Engineer: The target is a DUF7668 domain-containing protein from an unclassified Ruminococcus, possibly just one domain of it.

Target sequence: MTEQEAKDLAEPIIKEIVNCMADRRYDLIPDSIGFQAEGITIEDFKEWAEDYLTDNELSHYDRYGVPIDFQPQYDKSLYHQFWVDFDKSGTSFEACYDLSTDGKLNDLTLITEFVLHEDGIKVYIVDLHVM

Starting minibinder: GERRIEYRKDGKKIEAVFDEENPFIVTLYVKDKNGNVLKTVTRTISEEEYKLLLSPRSSREIADKLL

This is the structural model for those sequences.
């Protein structure tokens, strides 16, 4: 599987999660999407997402694909708001999306994992990672 | 301000905080779901380890080794 094929596979799923976060409709995140850690529920994920906003005095998350006023220390052509990272065995990859508020990046990244099985692909929310 | 990274593992929150004067000194905290600090570790890291802490997958791997 190429990087572009992984991105194409992951994009609609990332978009759906991000839009649910933006709409504060965590209940609409598909039940088919699991959580990588045992015992974690959608209510835990909601708590993580909402606590981040409160702790950082932010009102909301932008919808997927809102243009970003990016100000990197390096060349803009090298910045990727959305990227994939294959595991060493090639049997899974992480898909990562940098979240924003009002077109300005916050320091929170949505991390998902795609596990490739013979009978299909399993998708998991891994974390909301502060960078 | 202090730079930090945060991620979750096994029902706990891992937080790595870089020293304001020397970014190669990092303090890692392991916190439970209620925010109680379960473990604190301070390490001096290499420039390469510092760079690896700036991306999600490698940061989790390096932080786990430092704990």
């Amino acid at each position: 599987m190429t990087e572009q094929e992984a991105k194409d596979l992951a994009e609609p799923i990332i978009k759906e999660i991000v839009n649910c976060m933006a709409d504060r409709r965590y209940d609409l995140i598909p039940d088919s999407i699991g959580f990588q850690a045992e015992g974690i529920t959608i209510e835990d994920f909601k708590e993580w997402a909402e606590d981040y906003l409160t702790d950082n005095e932010l009102s909301h998350y932008d919808r997927y694909g809102v243009p970003i006023d990016f100000q990197p220390q390096y060349d803009k052509s090298l910045y990727h708001q959305f990227w994939v990272d294959f595991d060493k065995s090639g049997t899974s990859f992480e898909a990562c999306y940098d979240l924003s508020t009002d077109g300005k990046l916050n320091d929170l990244t949505l991390i998902t994992e795609f596990v490739l099985h013979e009978d299909g692909i399993k998708v998991y929310i891994v974390d909301l990672h502060v960078m | 301000g202090e730079r930090r990274i945060e991620y979750r593992k096994d029902g706990k929150k891992i937080e790595a905080v870089f020293d304001e004067e020397n970014p190669f000194i990092v303090t890692l905290y392991v916190k439970d779901k209620n925010g109680n600090v379960l473990k604190t570790v301070t390490r001096t890291i290499s420039e390469e380890e510092y760079k690896l802490l700036l991306s999600p997958r490698s940061s989790r791997e390096i932080a786990d080794k430092l704990l």

Where is the site?

Analyst: Mostly on the target's strands, including Trp83, Asp85, Glu94 and Asp127 through Val130, plus helical Trp48 and terminal Met131. The binder meets it with its first strand and second helix. All structures and outcomes here are computational estimates, and none has been measured.

Engineer: What do Arg8Tyr and Arg60Trp do together in the binder?

Analyst: Strand residue Arg8 lies against the target's Trp48, forms a salt bridge with Asp127, and hydrogen-bonds to Asp127 and the Leu128 backbone. Helical Arg60 pairs with the target's Glu94 and rests on His129. The variant ranks far worse, with no reliable placement. Losing the charge pairs may be why, though neither mutation is isolated.

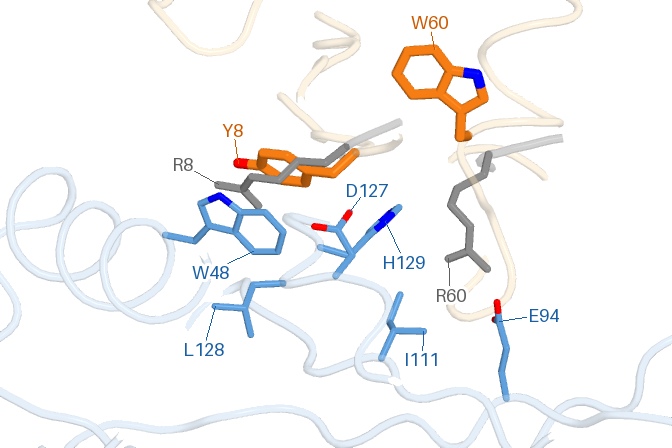
Arg8Tyr and Arg60Trp overlaid on the earlier pose near target Trp48, Glu94, Asp127 and His129, with old side chains gray, new ones orange and target residues blue. Throughout, dashed lines are the polar contacts of just the one model drawn; the discussion ignores those that don't recur across predictions.

Engineer: And Tyr7Asp?

Analyst: Tyr7, in the first strand, sits against the target's His129. The mutation is predicted to be severely damaging, leaving the binding mode uncertain. A short, charged side chain probably cannot replace the ring's broad surface.

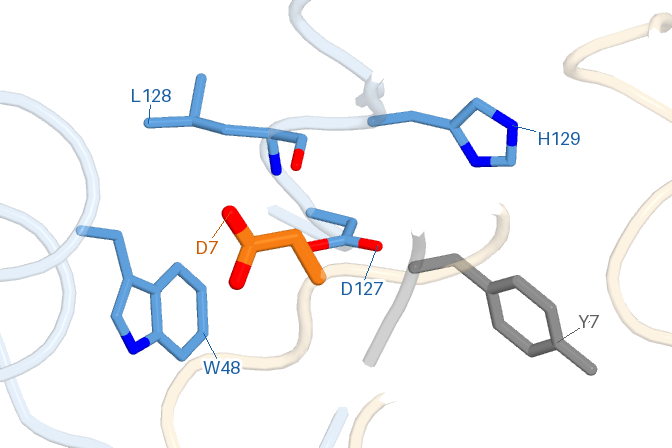
Tyr7Asp overlaid on the earlier pose near target Asp127 and His129.

Engineer: What about Glu6Phe next door?

Analyst: Glu6 touches the target's Val130, and their backbones hydrogen-bond. This variant is far inferior by the score and has no dependable pose. Phenylalanine keeps the same backbone groups, so that bond alone doesn't explain the result.

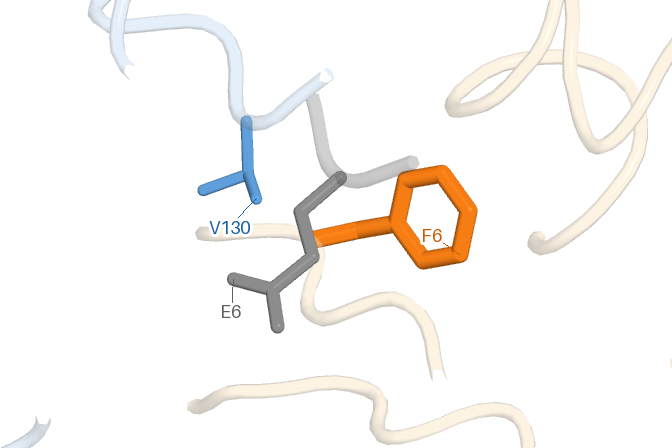
Glu6Phe beside target Val130.

Engineer: Suppose Glu6Lys comes with Arg8Glu.

Analyst: That reverses the charges of the binder residues facing the target's Val130 and Asp127. The pair is predicted to be very harmful, and no clear complex emerges. Glu8 might repel Asp127, but its share is unknown.

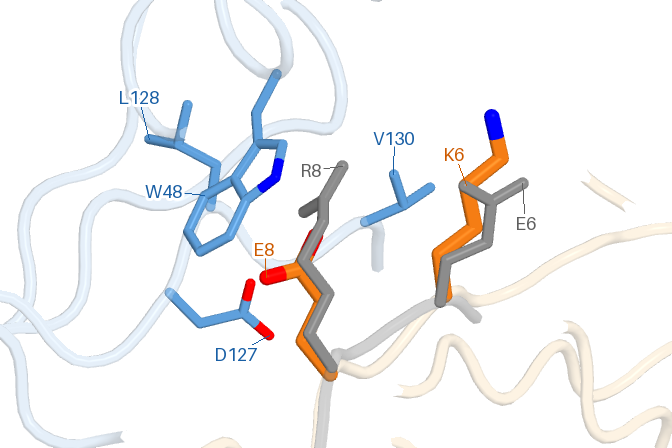
Glu6Lys and Arg8Glu overlaid on the earlier pose near target Trp48, Asp127 and Val130.

Engineer: And Glu6Arg alone?

Analyst: Again it replaces the glutamate paired with the target's Val130. It ranks much worse, without a trustworthy pose. Perhaps this position suits neither a long cation nor a bulky ring.

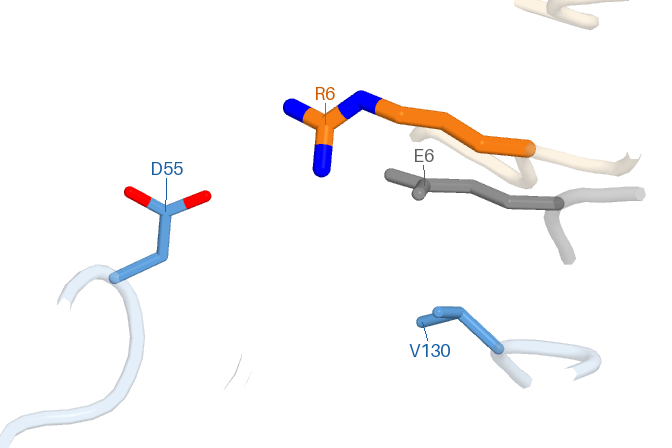
Glu6Arg with target Asp55 and Val130.

Engineer: How does Arg4Trp fare?

Analyst: Arg4, earlier in the strand, also leans on the target's Val130. The variant is inferior by the score. Trp4 only grazes Val130 and Met131, suggesting that the rigid ring fits less well than a flexible chain.

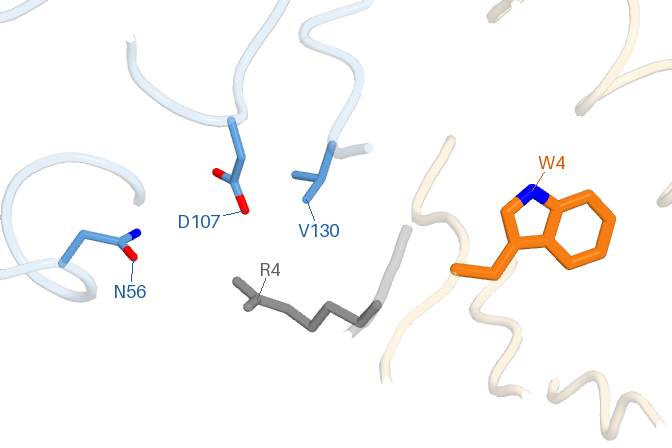
Arg4Trp with target Asn56, Asp107 and Val130.

Engineer: In the helix, what does Arg60Tyr do?

Analyst: It replaces the arginine that bridges to the target's Glu94 and lies on His129. It is predicted to be highly damaging, with no convincing placement. Tyrosine could cover a histidine, but it cannot supply a salt bridge.

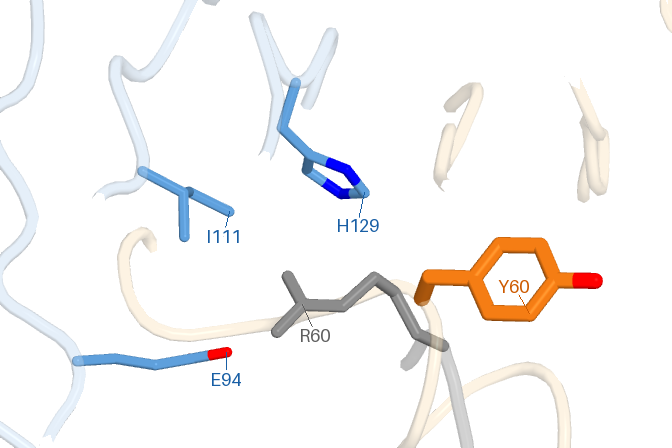
Arg60Tyr near target Glu94, Ile111 and His129.

Engineer: And Arg60Lys?

Analyst: This keeps a positive charge where arginine meets the target's Glu94 and His129. It ranks far worse, and the pose is unreliable. Charge alone seems insufficient, so arginine's reach and flat guanidinium group may both matter.

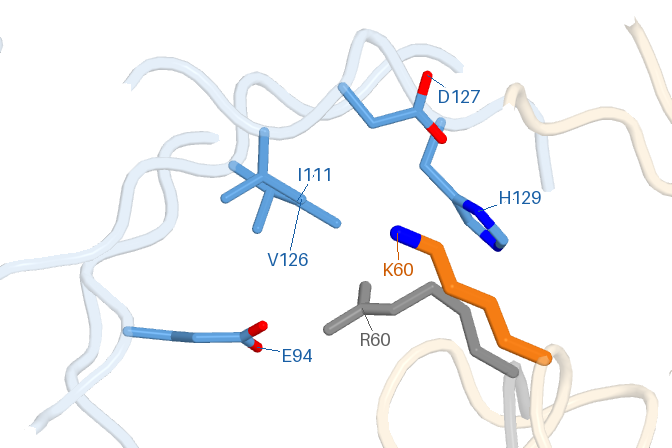
Arg60Lys near target Glu94, Asp127 and His129.

Engineer: What about Arg60Ala?

Analyst: The side chain reaching the target's Glu94 and His129 shrinks to a methyl group. The variant is greatly inferior by the score, with no settled binding mode. Since a small residue also fares badly, crowding is unlikely to be the common cause at this position.

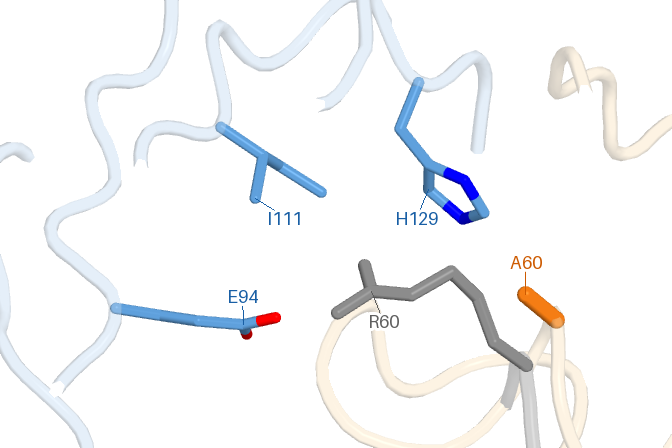
Arg60Ala near target Glu94, Ile111 and His129.

Engineer: Take Glu6Ile with Arg8Leu.

Analyst: Hydrophobic residues replace the glutamate on the target's Val130 and the arginine on Trp48, Asp127 and Leu128. The combination is predicted to be very harmful and yields no credible pose. Leucine cannot form the Asp127 salt bridge, though either mutation could be responsible. The starting design is still the running best.

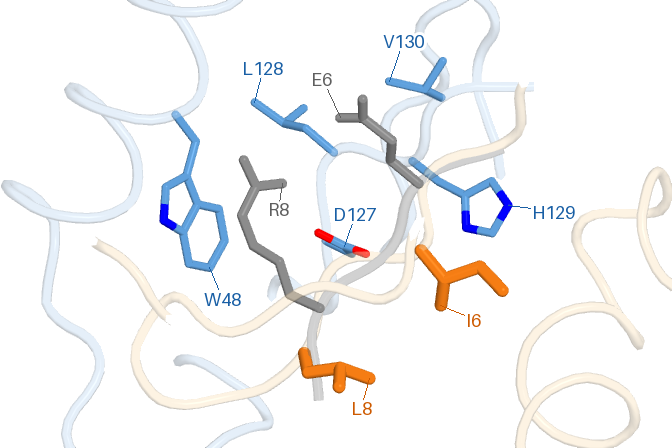
Glu6Ile and Arg8Leu overlaid on the earlier pose near target Trp48, Asp127 and Val130.

Engineer: What happens with Glu6Gln and Leu52Lys?

Analyst: Glu6 pairs with the target's Val130, while Leu52, in the first helix, has no persistent target contact. The variant ranks better, and both mutations enter the running best. Gln6 keeps the backbone bond and packing, and Lys52 stays off the interface. Glutamine preserves glutamate's shape, and the added net positive charge may suit this acidic target, but neither mutation can be credited alone.

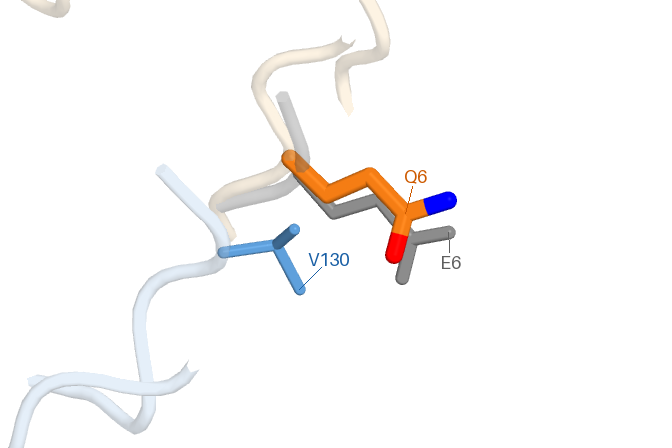
Glu6Gln beside target Val130.

Engineer: On that background, what about Leu54Ala?

Analyst: Leu54, in a binder loop, just brushes the target's Met131. The mutation is predicted to be advantageous and joins the running best. Ala54 touches Met131 just as lightly, so the contacts don't account for the gain.

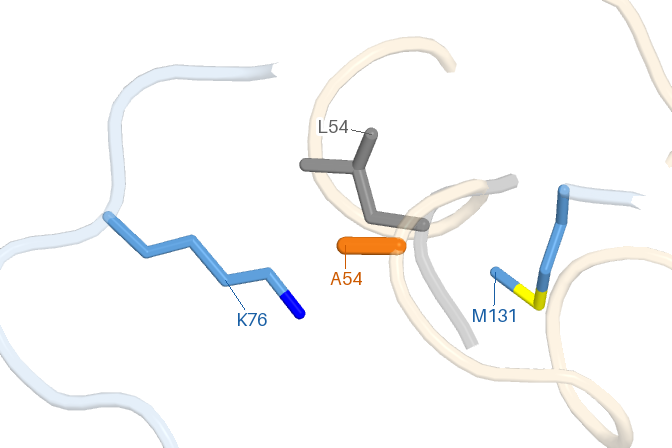
Leu54Ala with target Lys76 and Met131.

Engineer: And Ala54Asp with Ser59Leu?

Analyst: Ala54 skims the target's Met131, and Ser59, in the second helix, hydrogen-bonds to His129. This variant is far inferior by the score. Asp54 makes no lasting contact, and Leu59 rests on Met131 without the His129 bond. The binder's Arg4 also loses contacts it has in the running best: a hydrogen bond to the target's Asn56, a salt bridge with Asp107 and packing on Val130. The missing polar links may matter, but the mutations' effects can't be separated.

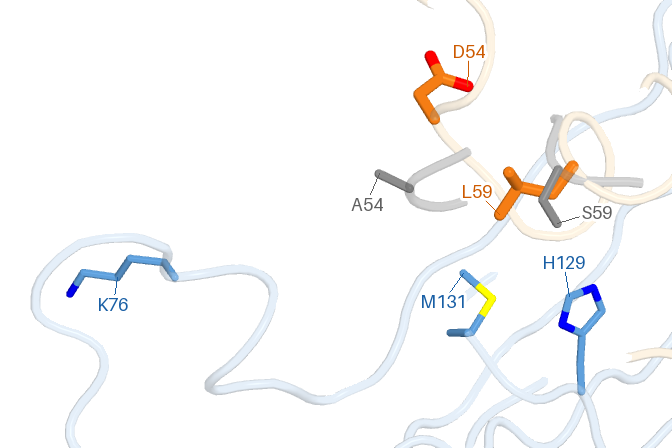
Ala54Asp and Ser59Leu with target Lys76, His129 and Met131.

Engineer: How does Arg60Tyr do in the current running best?

Analyst: Arg60 still engages the target's Glu94 and His129. The variant ranks far worse here too, with no reliable complex. The retained mutations apparently don't make up for losing this arginine.

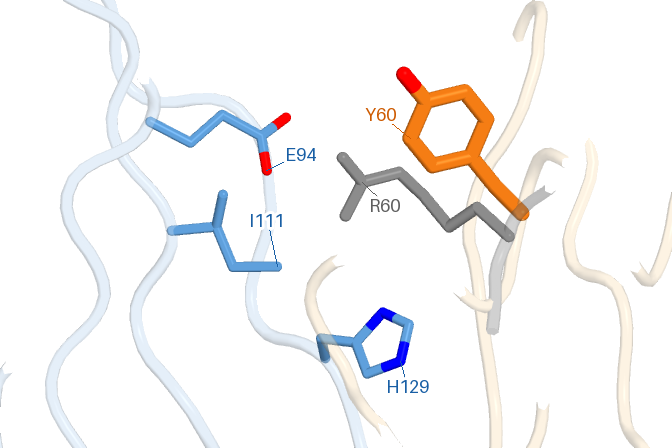
Arg60Tyr overlaid on the earlier pose near target Glu94, Ile111 and His129.

Engineer: What about Ser59Gln?

Analyst: Ser59 hydrogen-bonds to the target's His129. The variant is superior by the score and becomes the running best. Gln59 keeps that bond, packs against Met131 and hydrogen-bonds to its backbone, as the binder's Arg3 now does too. Meanwhile the binder's Arg4 lets go of Asp107 and Val130, and its Arg57 leaves Glu94. A longer polar side chain probably helps by spanning His129 and Met131.

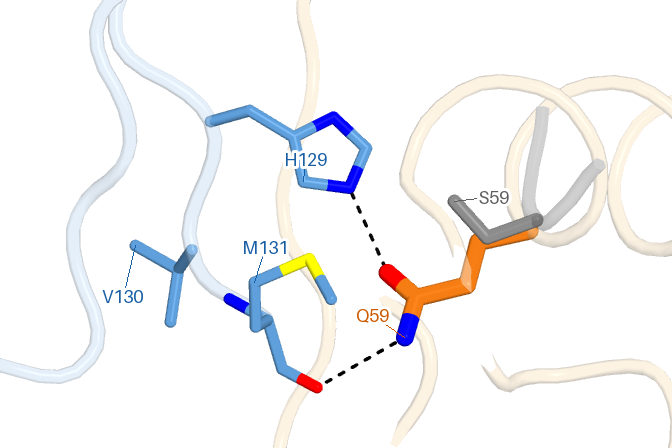
Ser59Gln with target His129, Val130 and Met131.

Engineer: And Arg3Thr?

Analyst: Arg3, in a loop, makes that hydrogen bond to the target's Met131 backbone. The mutation is predicted to be harmful. Thr3 has no stable contact, and the binder's Gln59 loses its own bond to Met131. Threonine may be too short to reach.

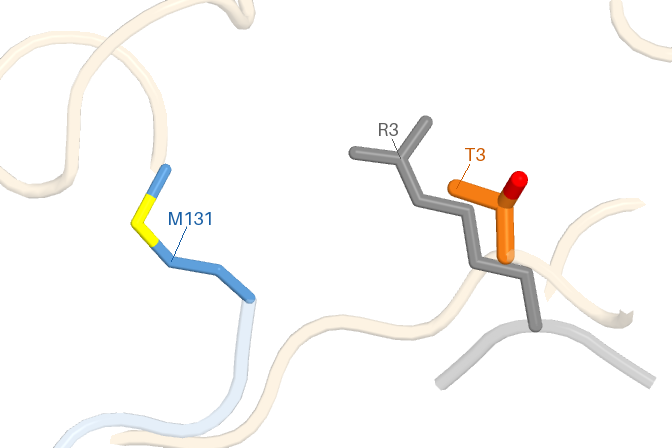
Arg3Thr near target Met131.

Engineer: What about Arg3Tyr?

Analyst: A ring replaces the arginine bonded to the target's Met131. It ranks worse. Tyr3 makes only glancing contact with Met131, and Gln59 again loses its backbone bond. Size alone seems not to be enough, and the Arg3 and Gln59 bonds may support each other.

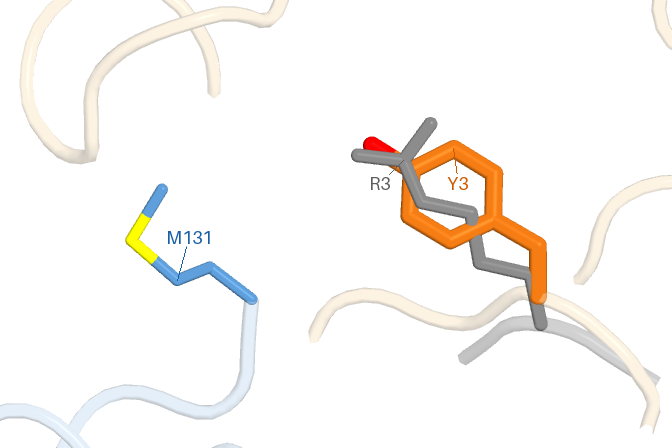
Arg3Tyr near target Met131.

Engineer: Which design is best overall?

Analyst: The one carrying Glu6Gln, Leu52Lys, Leu54Ala and Ser59Gln. It ranks far better than the start, and its interface is predicted with confidence.

Final sequence: GERRIQYRKDGKKIEAVFDEENPFIVTLYVKDKNGNVLKTVTRTISEEEYKKLASPRSQREIADKLL

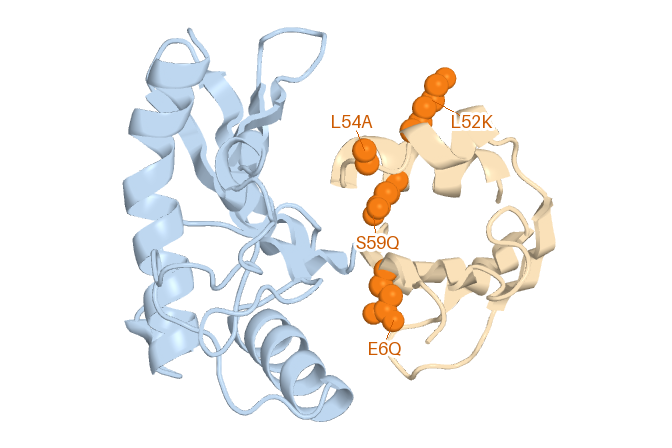
The final complex, with the target pale blue, the binder pale orange and side chains that differ from the start as orange spheres.

Engineer: So what does this target want from a binder?

Analyst: The predictions favor a strand running along the target's last residues, with binder Gln6 paired to Val130, aromatic Tyr7 on His129, and Arg8 against Trp48 and Asp127. Arg8 is only ever changed alongside another residue, so its role is inferred.

In the helix, they favor Arg60 at the target's Glu94 and a long, polar Gln59 spanning His129 and Met131, with the loop's Arg3 also bonding to Met131. Binder Pro56 packs against Trp83, Ile111, His129 and Met131, and Arg57 pairs with Asp85, though neither is varied.

They argue against threonine or tyrosine at binder position 3, tryptophan at 4, phenylalanine or arginine at 6, aspartate at 7, and every tested replacement for Arg60, even lysine.